Researcher: The target is a putative glycosyl transferase from Enterobacteriaceae: MKILVYGINYSPELTGIGKYTGEMVEWMARQGHEVRVITAPPYYPEWQVGVNYSSWRYRREEGDATVWRCPLYVPKQPSTLKRLMHLGSFALSSFFPLMAQRRWKPDRIIGVVPTLFCTPGCAC

The starting nanobody, numbered sequentially, is: QVQLQESGGGLVQAGGSLRLSCAASGNTDSIIDYGWYRQAPGKEREFVAAIDLRGGTHYADSVKGRFTISRDNAKNTVYLQMNSLKPEDTAVYYCASNQGYYWGQGTQVTVSS

Modeller: Each effect reflects an interface score from predicted structures, so structures and outcomes are computed, not measured.

Researcher: The first step combines S30N in CDR1 with R54Y and G56L in CDR2. What happens?

Modeller: Binder S30 has no stable contact, R54 rests on target Y20, and G56's backbone hydrogen-bonds to target T15. The variant is level by the score, so the starting design remains the parent. Both contacts survive, while L56 meets target K19 and N30 grazes target C118.

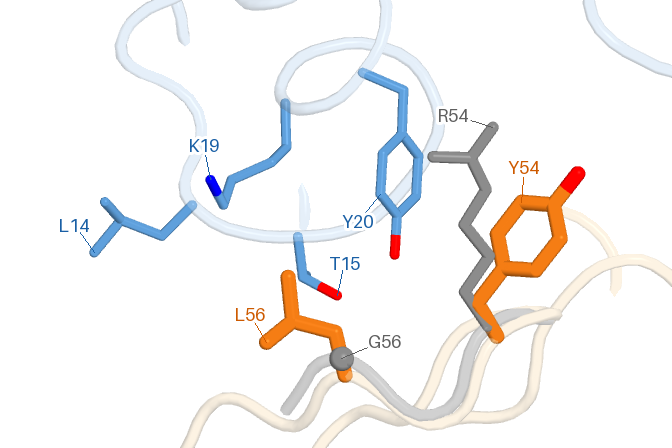
G56L and R54Y near target T15, K19 and Y20, with old side chains gray, new ones orange and target residues blue. The close-ups each come from a single predicted structure, whose polar contacts are dashed; the text counts only contacts that most of the models share.

Researcher: What about Y102R in CDR3?

Modeller: The tyrosine has no regular partner. The change is predicted to boost binding and joins the parent. R102 lies near target R83, a like charge, which hardly explains the gain. A shift in pose may: binder I32 reaches target I17, and binder Y101 gains target L87 and a backbone hydrogen bond to R83.

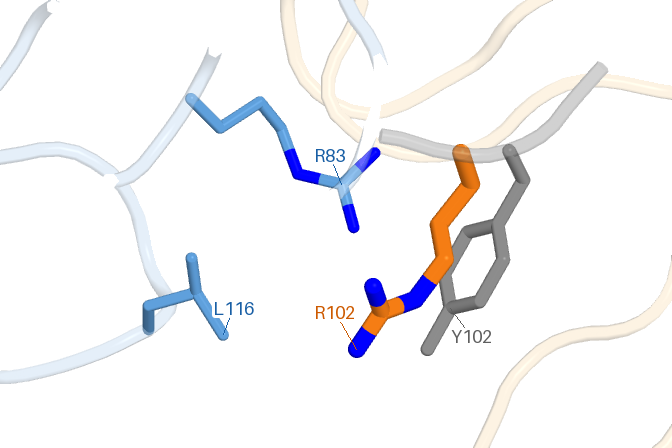
Y102R beside target R83 and L116.

Researcher: And D52R and H58D in CDR2, with Y101P in CDR3?

Modeller: D52 hydrogen-bonds to target Y20, and H58 lies against target L14, T15 and P45. Y101 touches target W47, L87 and P114 and bonds to R83 and H86. This step is predicted to destabilize the complex greatly, and no reliable pose emerges. Altered charges or the lost aromatic ring could each be responsible.

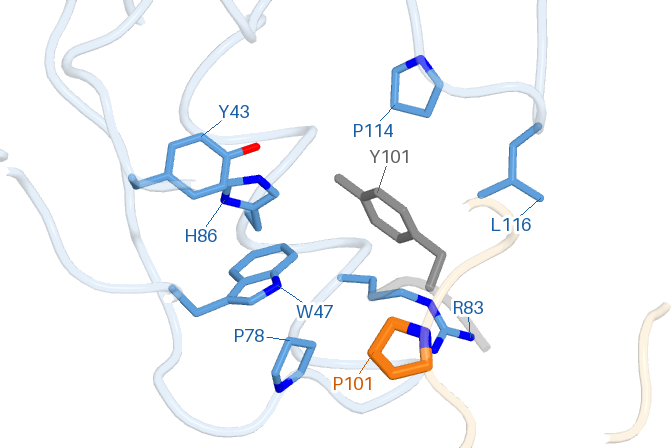
Y101P laid onto the parent's pose, near target W47, R83, H86 and P114.

Researcher: How does D33P in CDR1 fare?

Modeller: The aspartate hydrogen-bonds to target Y44. Proline is far inferior by the score, leaving the binder's placement uncertain. Its side chain cannot make that bond and may also distort the loop.

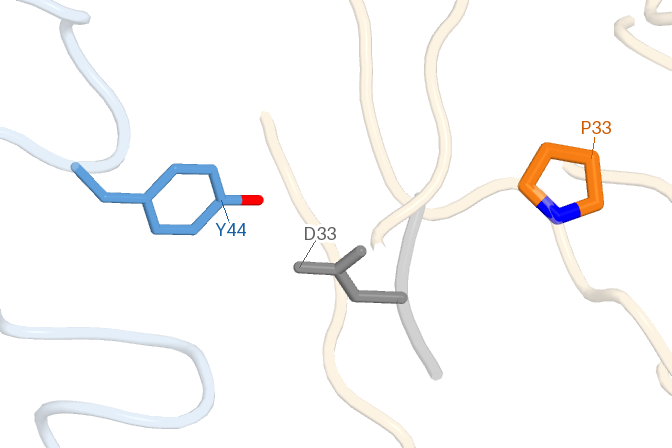
D33P beside target Y44.

Researcher: Next door, what does I32Y do?

Modeller: I32 leans on target I17. Predicted binding is essentially unchanged, and the parent keeps isoleucine. The tyrosine only brushes target R83. As the pose moves, binder D52 gains bonds to target T15 and G16 while binder R54 loses a salt bridge to target E23, perhaps an even trade.

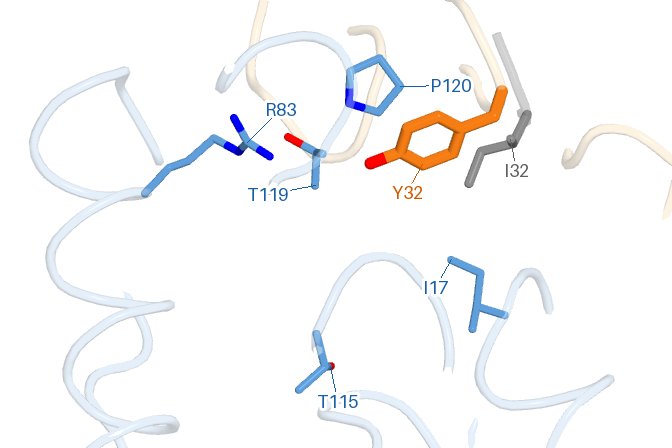
I32Y among target I17, R83 and T115.

Researcher: And D33I?

Modeller: This again replaces the partner of target Y44, and it is predicted to diminish binding sharply. There is no dependable pose. Isoleucine is nonpolar, so the missing hydrogen bond is a plausible cause shared with proline.

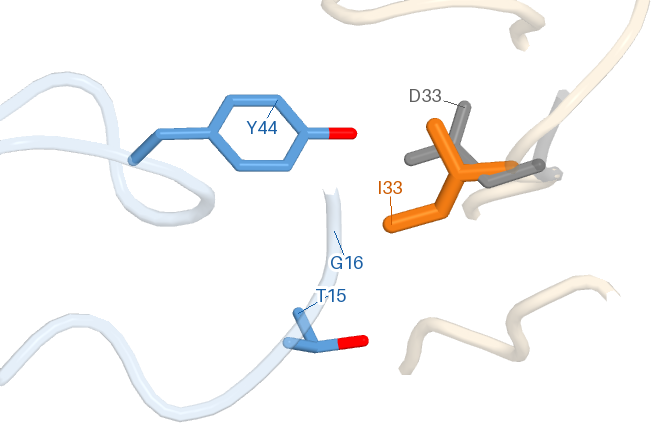
D33I near target T15, G16 and Y44.

Researcher: What comes of R54L, Y101L and R102Q together?

Modeller: R54 contacts target Y20 and E23, Y101 fills the patch around target W47 and R83, and R102 sits near that same arginine. By the score, the combination is inferior. In a shifted pose, L54 retains target Y20, L101 just skims target R83, and Q102 has no lasting contact. Reduced packing may contribute, but no change is isolated.

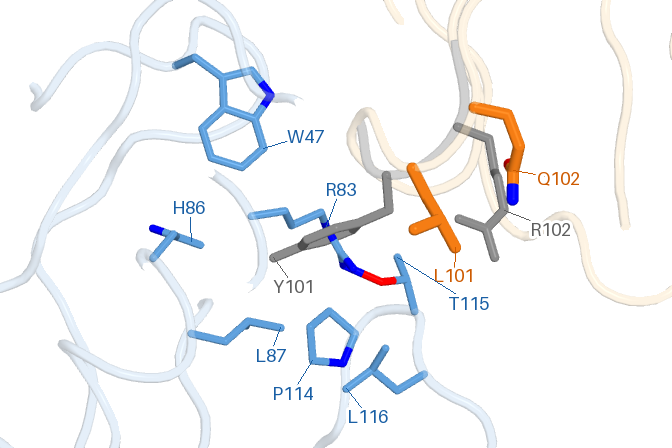
Y101L and R102Q near target W47, R83, H86 and L87.

Researcher: What about Q99L in CDR3?

Modeller: Q99 hydrogen-bonds to target N9 and the I17 backbone, and lies against target Y44. Leucine is predicted to destabilize the complex. It touches target Y44 and P114 but forms neither bond, and binder Y101 loses contacts too. This site seems to need more than nonpolar packing.

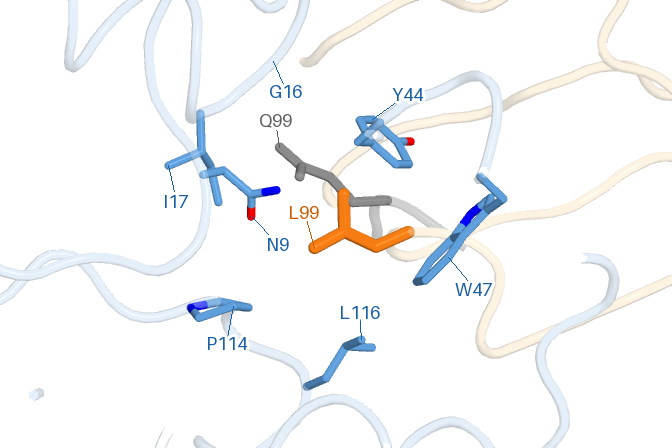
Q99L among target N9, I17, Y44 and P114.

Researcher: Suppose I32R, Y101H and R102D come together?

Modeller: I32 touches target I17, Y101 spans its patch around target R83, and R102 is near that positive charge. The result is superior by the score and becomes the parent. With the pose shifted, R32 bonds to the target's T115 backbone and rests on F117. H101 keeps target R83, D102 has no steady partner, and binder D52 gains bonds to target T15 and G16. New contacts and relieved repulsion could both help, though the credit cannot be divided.

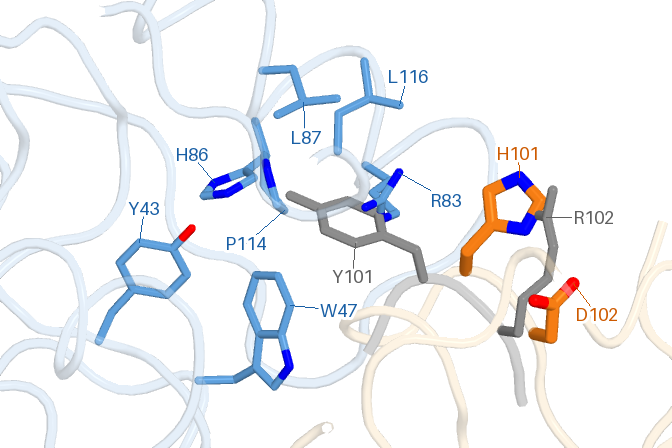
Y101H and R102D near target W47, R83 and H86.

Researcher: How does G56R compare?

Modeller: Glycine's backbone bonds to target T15. Arginine is predicted to diminish binding. It reaches target K19 and forms a salt bridge with E23, but the pose moves, its backbone bond disappears, and binder D52 loses its bonds to target T15 and Y20. Those losses probably outweigh the new charge pair.

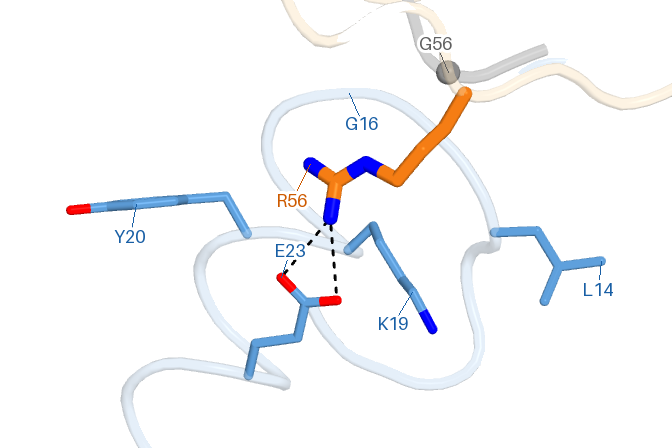
G56R near target K19, Y20 and E23.

Researcher: And A50Q in CDR2?

Modeller: Alanine sits against target P45. Glutamine is far inferior by the score, with no trustworthy pose. A space suited to a methyl group probably cannot take a longer, polar side chain.

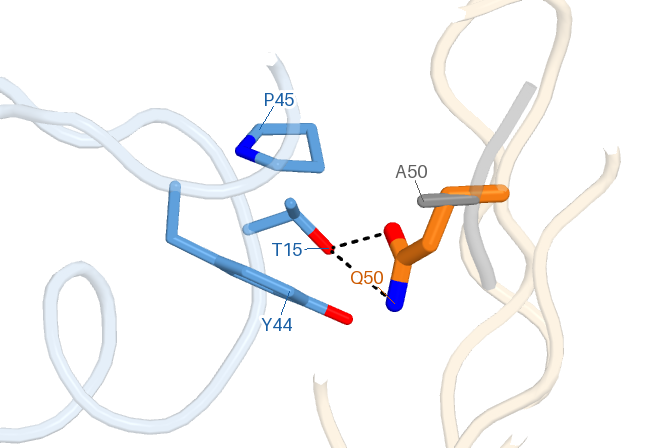
A50Q beside target T15, Y44 and P45.

Researcher: What does L53K do in that loop?

Modeller: Leucine makes no persistent target contact. The predicted stability of the complex stays about the same, and the parent stands. Lysine finds no partner either, which may be why.

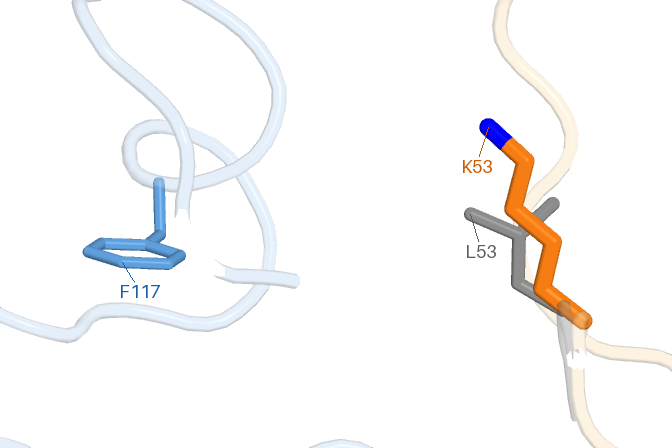
L53K with target F117.

Researcher: What about Q99W?

Modeller: In this parent, Q99 bonds to target N9, touches target Y44 and uses its backbone to bond to target R83. A large drop in binding is predicted, without a credible pose. The bulky indole may not fit where the slender amide does.

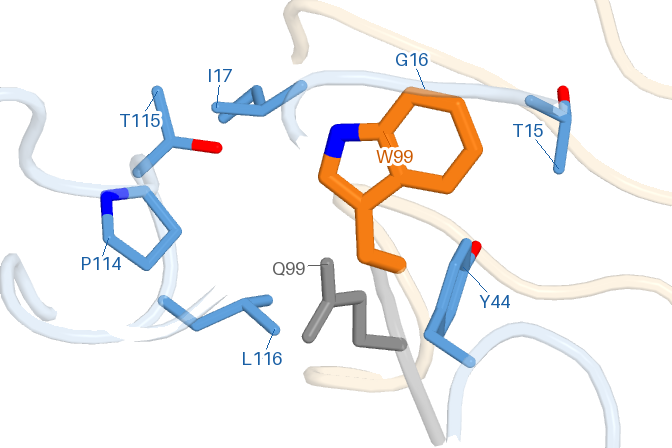
Q99W among target I17, Y44 and P114.

Researcher: And Q99R alongside R54I and G56A?

Modeller: Q99 has those same partners, R54 rests on target Y20, and G56 bonds to target T15. Together they are predicted to destabilize the complex severely. I54 keeps target Y20, A56 trades target T15 for K19, and R99 bonds to target N9 and Y43 but no longer R83. The lost backbone bonds may matter, though no single change can be blamed.

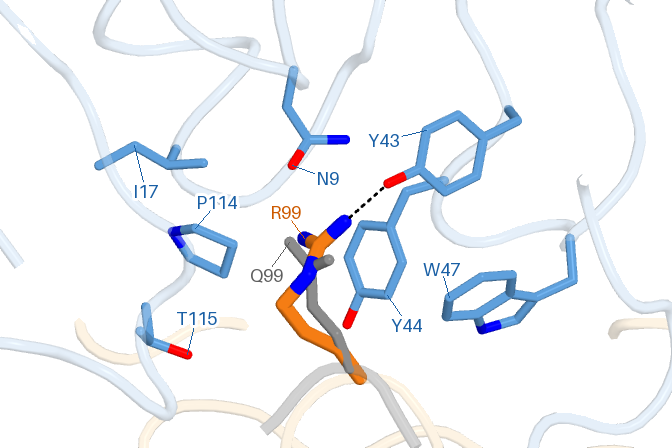
Q99R near target N9, Y43 and Y44.

Researcher: How about Q99E alone?

Modeller: This turns the amide that bonds to target N9 into a carboxylate. It is inferior by the score. Glutamate keeps target Y44 and adds a salt bridge to target R83, yet loses the N9 bond. Since the shapes are similar, glutamine's ability to donate a hydrogen bond may be the difference.

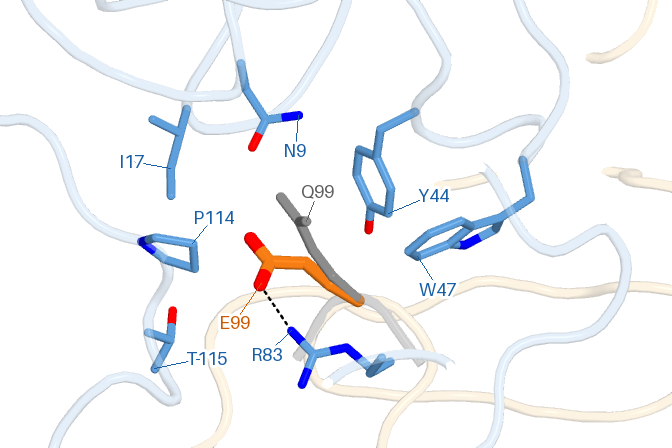
Q99E among target N9, Y44 and R83.

Researcher: And D33E?

Modeller: D33 both touches and hydrogen-bonds to target Y44. Lengthening it is predicted to diminish binding. Glutamate preserves both interactions, so the contacts do not explain the result.

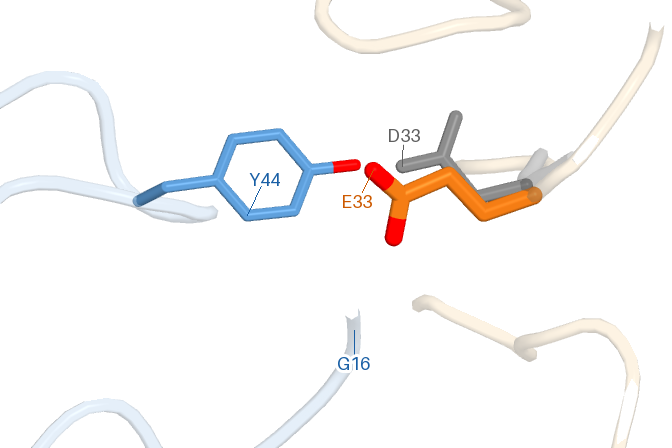
D33E beside target G16 and Y44.

Researcher: What happens with L53W?

Modeller: L53 still lacks a regular partner. Tryptophan is predicted to stabilize the complex and is carried forward. Its ring covers target G16, I17 and Y20, although binder H101 loses target R83. The broad aromatic face probably fills space that leucine and lysine leave open.

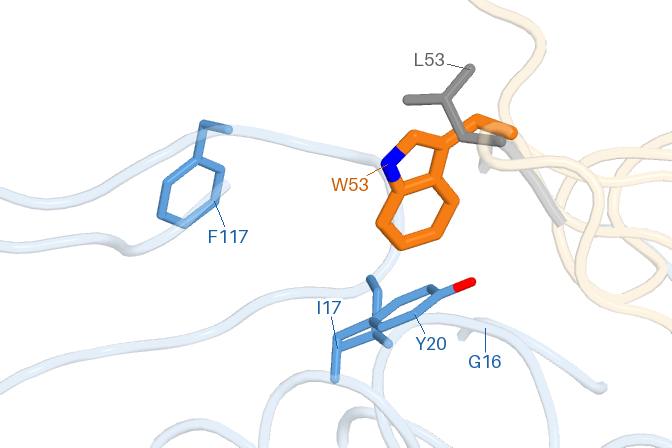
L53W near target G16, I17 and Y20.

Researcher: What about Y34W in CDR1, with D52L and Q99W?

Modeller: Y34 grazes target Y44, D52 bonds to target T15, G16 and Y20, and Q99 engages target N9, Y44 and R83. This step is far inferior by the score and yields no reliable pose. Leucine cannot make aspartate's bonds, and Q99W is already costly alone in an earlier parent, so little can be inferred about Y34W.

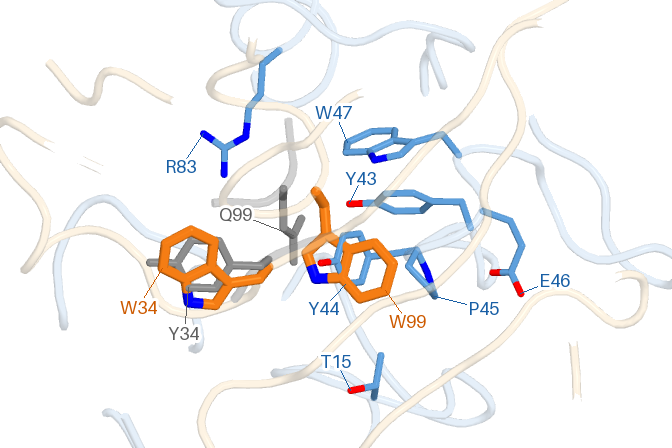
Q99W and Y34W laid onto the parent's pose, near target Y44, P45 and R83.

Researcher: Which design is best overall?

Modeller: The one carrying I32R, L53W, Y101H and R102D, the last replacing the interim arginine. It is far superior to the start by the score, with a confidently predicted interface: QVQLQESGGGLVQAGGSLRLSCAASGNTDSIRDYGWYRQAPGKEREFVAAIDWRGGTHYADSVKGRFTISRDNAKNTVYLQMNSLKPEDTAVYYCASNQGHDWGQGTQVTVSS

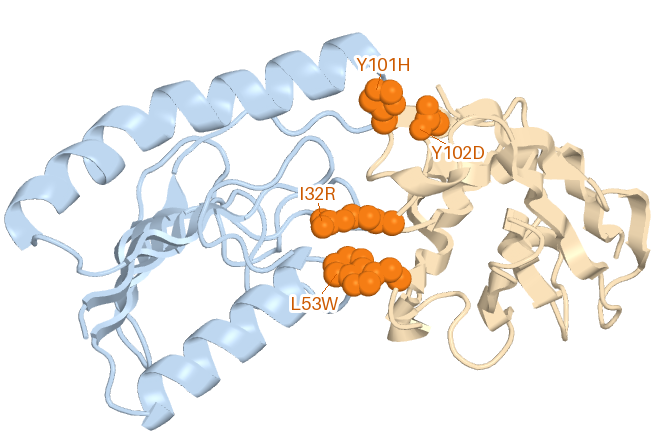
The final complex, target pale blue and binder pale orange, with side chains that differ from the start as orange spheres.

Researcher: So what does this target want from a binder?

Modeller: The predictions favor closely fitted polar contacts: aspartate at binder position 33 for target Y44, glutamine at 99 for target N9, and probably aspartate at 52 for target T15, G16 and Y20. They favor small alanine at 50 against target P45, and tryptophan at 53 over target G16, I17 and Y20. Binder R32, H101 and D102 are supported only as a set.

Binder H58 and framework residues Y37 and F47 cover the target's P45 to W47 stretch, while binder E44, R45 and W103 meet target K76 to P78, though their individual contributions are untested.

The predictions argue against replacing binder D33 or Q99, even conservatively, against added bulk at 50, and against gaining a salt bridge at the expense of existing hydrogen bonds, such as the one from binder G56 to target T15.